User: The target is the LPS-assembly lipoprotein LptE, from bacteria: MKSGHDTTRRRLLLAGLATFGLAGCGFHLRGQLDMPFKRAYLNANRNERFMNRIARQLEINGVVLTERLNEADVSIRLFNIKRERDILSLNRAGKAREYRLVTTLSFAVERADGTTVRPAERISVRRDVTYDDTQLLAKDQEEAMLYRDMEDDIAQQLVRRLAAIKLDASAAQ

The starting binder is a 64-residue minibinder: NIIRIIIRQILERIVDILERIFERLQREQEENGHEHDHEREENERMIRMVNRMLIFIEMLLLQL

How does it sit?

Expert: Its two helices lie against an arginine-rich target helix. From the first, E19 forms salt bridges with target R49 and R56. From the second, L54, I55 and E58 pack against target R56, while M59 and Q63 reach target L29. All structures and binding changes here are a computational model's predictions, not measurements.

User: What does E58D do? Binder E58 pairs with target R53 and rests against R56 and I60.

Expert: It comes out behind in the prediction, with no reliable pose. The shorter aspartate may struggle to reach its partners in this arrangement.

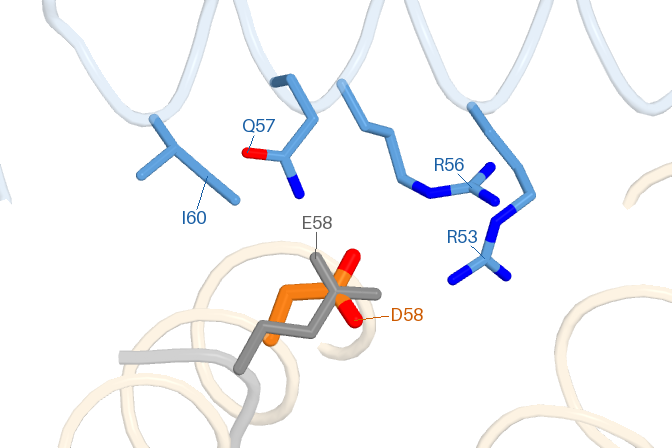
E58D near target R53, R56, Q57 and I60, with the old side chain gray, the new one orange and target residues blue. These views use one predicted model apiece and draw its polar contacts as dashes; the description keeps to bonds found in a majority of the models.

User: And L54A, where the leucine packs against target R56?

Expert: It is predicted to impair binding, and the placement becomes uncertain. Alanine probably covers too little of the arginine's hydrocarbon stem.

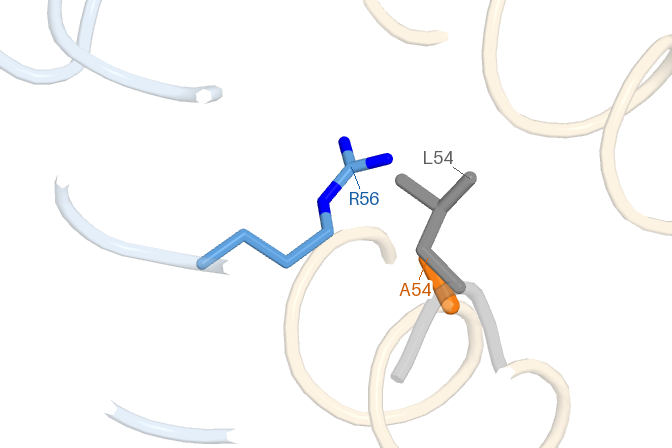
L54A beside target R56.

User: Binder N51 hydrogen-bonds to target E59. What about N51Q?

Expert: This design falls behind in the prediction. Glutamine keeps the amide on a longer arm, but without a trustworthy pose the cause is unclear.

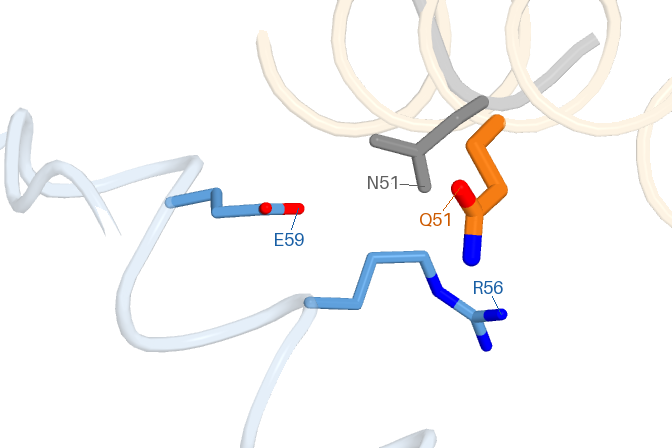
N51Q with target R56 and E59.

User: How about I47L/L62N? Binder I47 has no steady contact, and L62 grazes target R30 and I60.

Expert: The pair is predicted to improve binding and becomes the parent sequence. L47 still has no steady partner, and N62 brushes target Q57, I60 and Q156. The pose shifts: E58 gains packing on target R53 but leaves I60, M59 trades target L29 for H28, and Q63 loses its hydrogen bond to target R30's backbone. An amide may suit the nearby glutamines, though neither mutation can be credited alone.

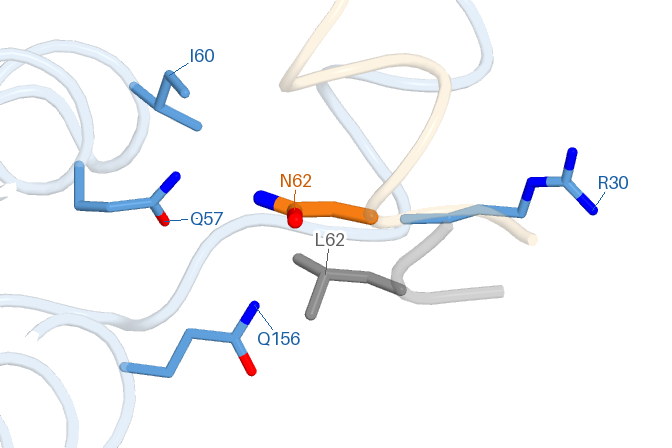
L62N among target R30, Q57, I60 and Q156.

User: What about F22L/R40H? Binder F22 packs on target N52, while R40 has no regular partner.

Expert: Together they come out behind in the prediction. L22 only skims target N52 and R56, H40 finds no partner, and E58 loses a hydrogen bond to target Q57. Reduced packing could contribute, but the mutations' effects cannot be separated.

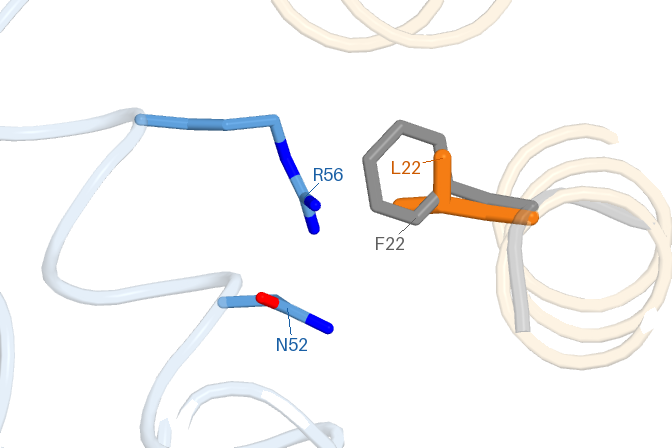
F22L near target N52 and R56, with the old binder laid onto the new pose.

User: And E23W/N62Q? Binder E23 lies against target R49, and N62 lightly touches target Q57, I60 and Q156.

Expert: They are predicted to impair binding severely, leaving no dependable pose. Replacing an acid with a bulky ring beside an arginine could be costly, though this design doesn't isolate that.

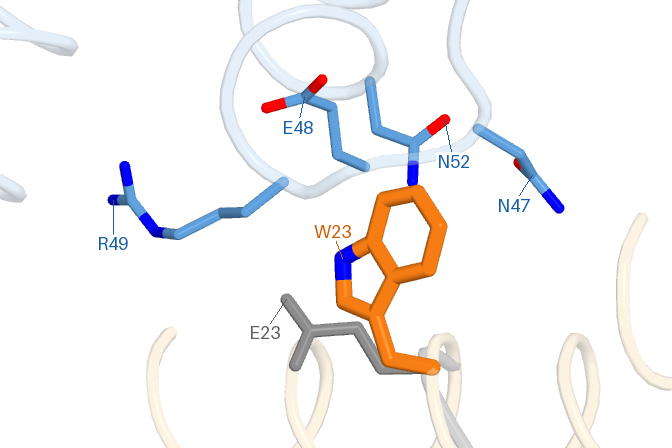
E23W near target N47, E48, R49 and N52, with the variant laid onto the earlier design's pose.

User: Binder N51 now packs on target R56 as well as bonding to E59. What does N51W do?

Expert: It comes out far ahead in the prediction and joins the parent sequence. Tryptophan spreads across target N52, A55, R56 and E59 and keeps the hydrogen bond to E59. Its broad ring, carrying an NH donor, probably adds packing that a small amide cannot. Elsewhere, E19 pairs with target R148 and Q63 regains its backbone bond, while F22 and Q26 loosen from target N52 and E58 loses its bond to target Q57.

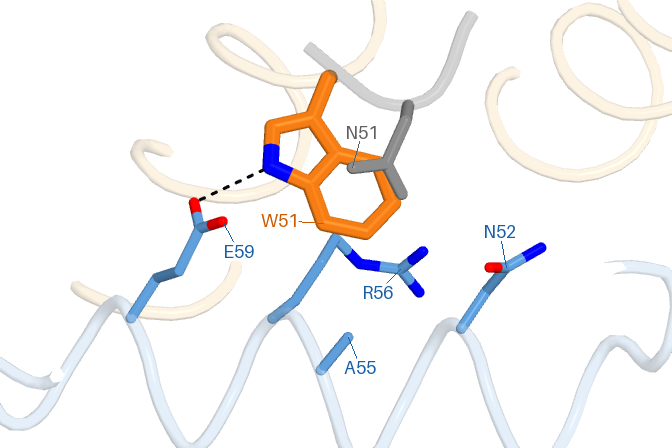
N51W with target N52, A55, R56 and E59.

User: What about tryptophan in place of the leucine packed on target R56, L54W?

Expert: Predicted binding is greatly impaired, and no clear pose emerges. The ring may be too bulky here.

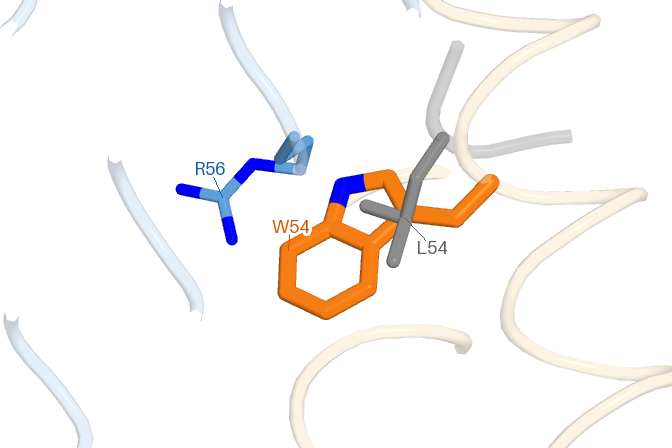
L54W next to target R56.

User: And L54F, at that same contact with target R56?

Expert: It also lands far behind in the prediction, with uncertain placement. Being hydrophobic seems insufficient; leucine's branched shape may matter.

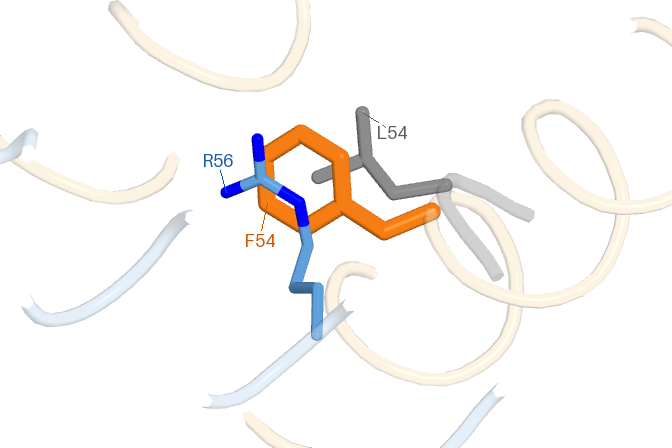
L54F alongside target R56.

User: Binder D16 forms a salt bridge with target R148. How does D16P fare?

Expert: It comes out about level in the prediction, so the parent sequence stays. Proline hardly touches R148, but F22 and Q26 regain target N52, and E23 packs on target R49. These gains may offset the lost bridge and proline's usual strain on a helix.

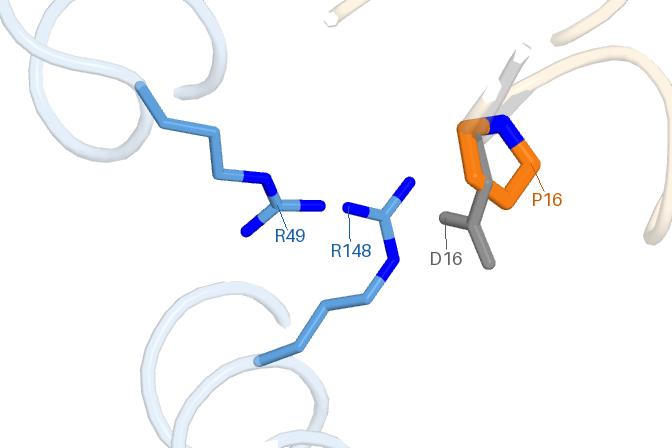
D16P near target R49 and R148.

User: What about W51K? The tryptophan covers target N52, A55, R56 and E59.

Expert: The design drops far behind in the prediction and has no credible pose. Lysine could in principle pair with E59, but it lacks the flat packing surface and brings positive charge beside R56.

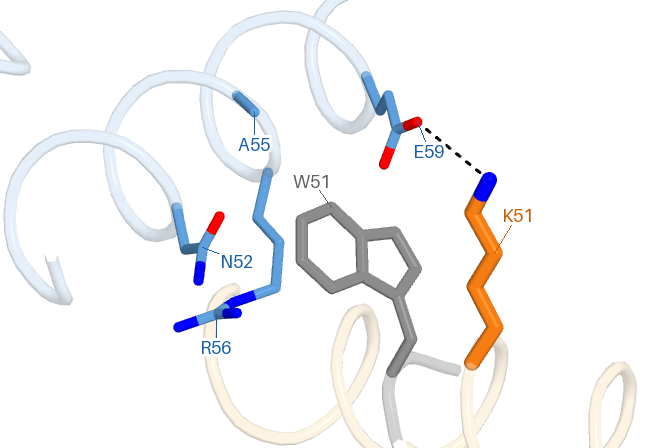
W51K with target N52, A55, R56 and E59.

User: And R52N? Binder R52 just grazes target E59.

Expert: Predicted binding is essentially unchanged, and the mutation isn't kept. The asparagine has no steady contact, suggesting the arginine contributes little.

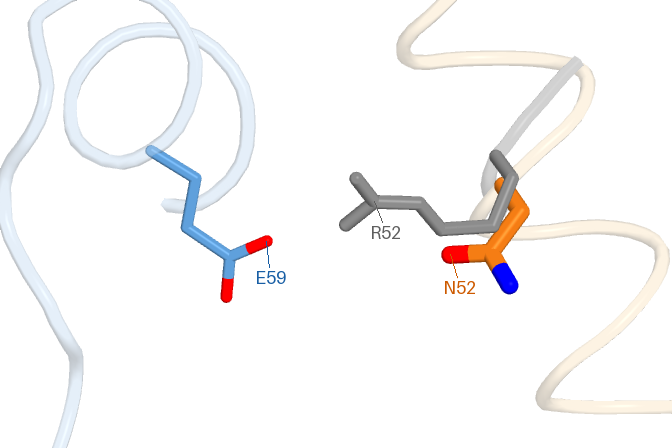
Binder R52N near target E59.

User: Binder R20 has no steady target contact at this point. What does R20D do?

Expert: It is predicted to improve binding and enters the parent sequence. D20 forms a salt bridge with target R49, as does E23, while E19 loses its bridge to target R148. Reversing the charge probably suits this positive surface.

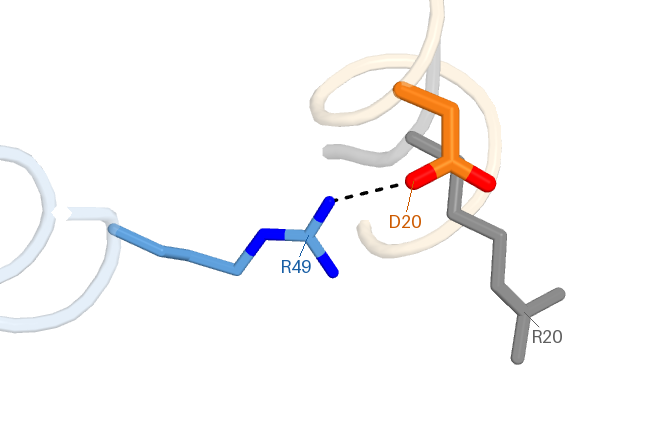
R20D beside target R49.

User: How about M59L, where the methionine packs on target I60?

Expert: It roughly ties with the parent sequence in the prediction and is left out. Leucine packs on target L29 instead, apparently exchanging one hydrophobic contact for another.

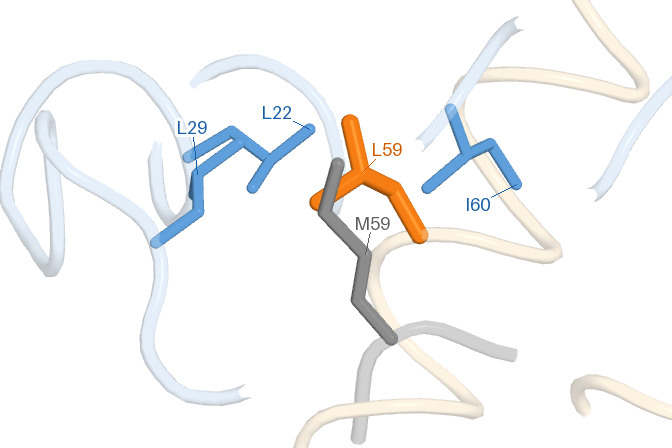
M59L among target L22, L29 and I60.

User: Binder N62 now hydrogen-bonds to target Q57. What about N62Q alone?

Expert: It makes little predicted difference, so N62 stays. Glutamine only brushes target G31, Q57 and I60, suggesting the bond is dispensable. That points to E23W as the trouble in the earlier pair, although the parent sequence differed.

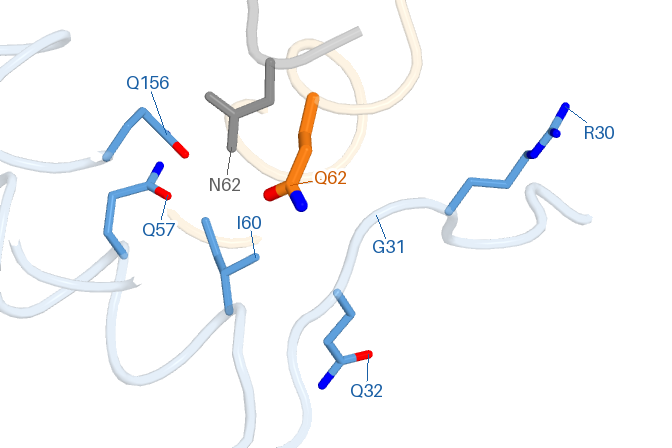
N62Q near target R30, G31, Q32, Q57, I60 and Q156.

User: And F22Q/E58D? Binder F22 now skims target N52, while E58 packs against target R56 and forms a salt bridge with it.

Expert: The pair comes out about even in the prediction and isn't adopted. Q22 still skims N52, D58 keeps the bridge without the packing, and E12 gains contact with target R148. E58D alone fell behind earlier, so its cost may depend on the pose or accompanying mutations.

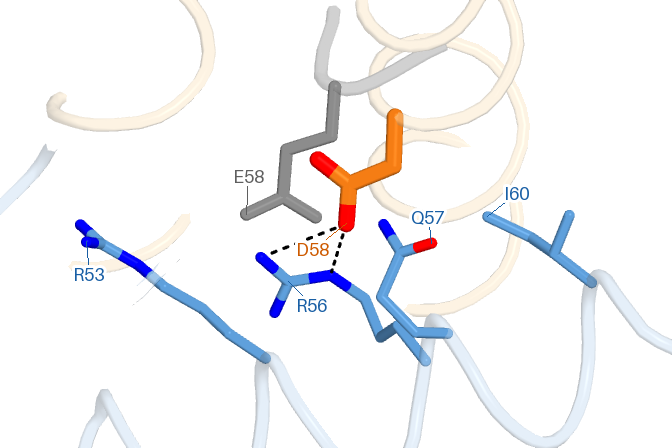
E58D with target R53, R56, Q57 and I60.

User: What does L54H do to the leucine's packing on target R56?

Expert: It is predicted to impair binding sharply. Histidine packs on R56 and hydrogen-bonds to it, but the pose shifts, and E58 gives up its bridge and packing there for contact with target I60. The new bond apparently cannot compensate.

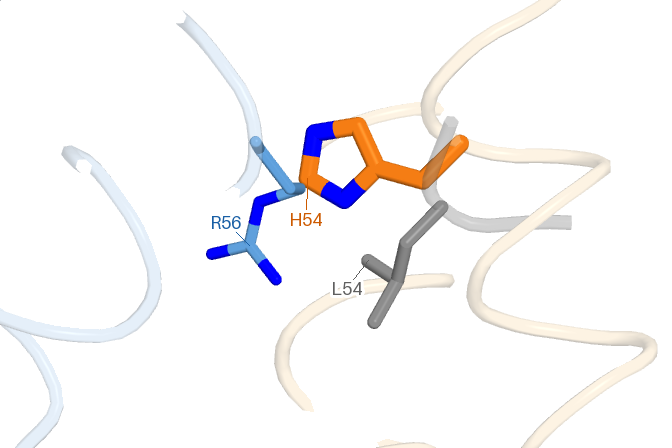
L54H against target R56.

User: And L54R, again replacing the leucine on target R56?

Expert: It finishes far behind in the prediction, without a convincing pose. Arginine loses leucine's compact shape and probably repels R56 too.

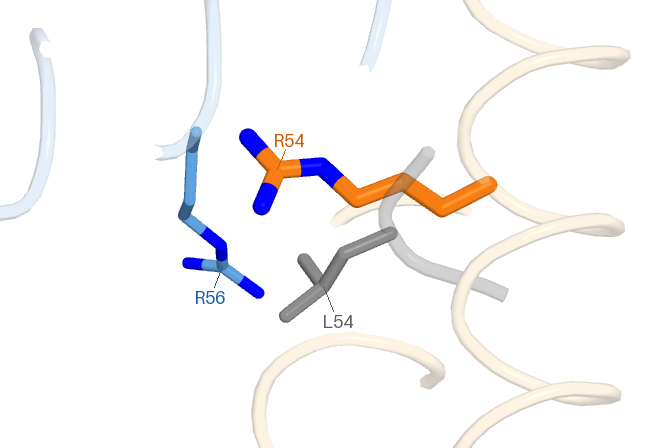
L54R near target R56.

User: Which design is best overall, and what does this target want?

Expert: The best carries R20D/I47L/N51W/L62N and comes out far ahead of the start, with a confidently predicted interface: NIIRIIIRQILERIVDILEDIFERLQREQEENGHEHDHEREENERMLRMVWRMLIFIEMLLNQL

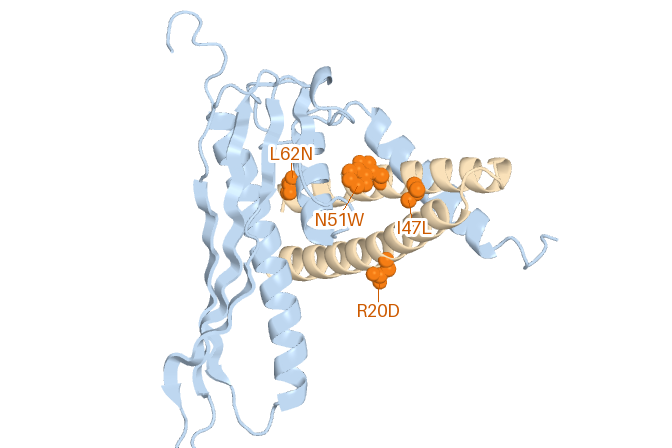
The whole final complex, with the target pale blue, the binder pale orange and side chains that differ from the start as orange spheres.

The predictions favor close packing around target R56. Binder position 51 does best with tryptophan, which combines a broad surface with a hydrogen bond to target E59. Position 54 wants leucine, since the smaller, aromatic, polar and positive replacements all fall behind. I55 and M59 add hydrophobic contact with target I60, and position 59 also accepts leucine.

They also favor acids facing the target's arginines. Binder D16, E19, D20 and E23 engage the patch of target R49, R53, R56 and R148, and E58 pairs with target R56, with glutamate the safer choice there. Positions 16, 52 and 62 tolerate the single replacements tried on the later parent sequences. The modelled results argue against positive charge at 20, 51 or 54, against replacing L54 and, less certainly, against tryptophan at 23.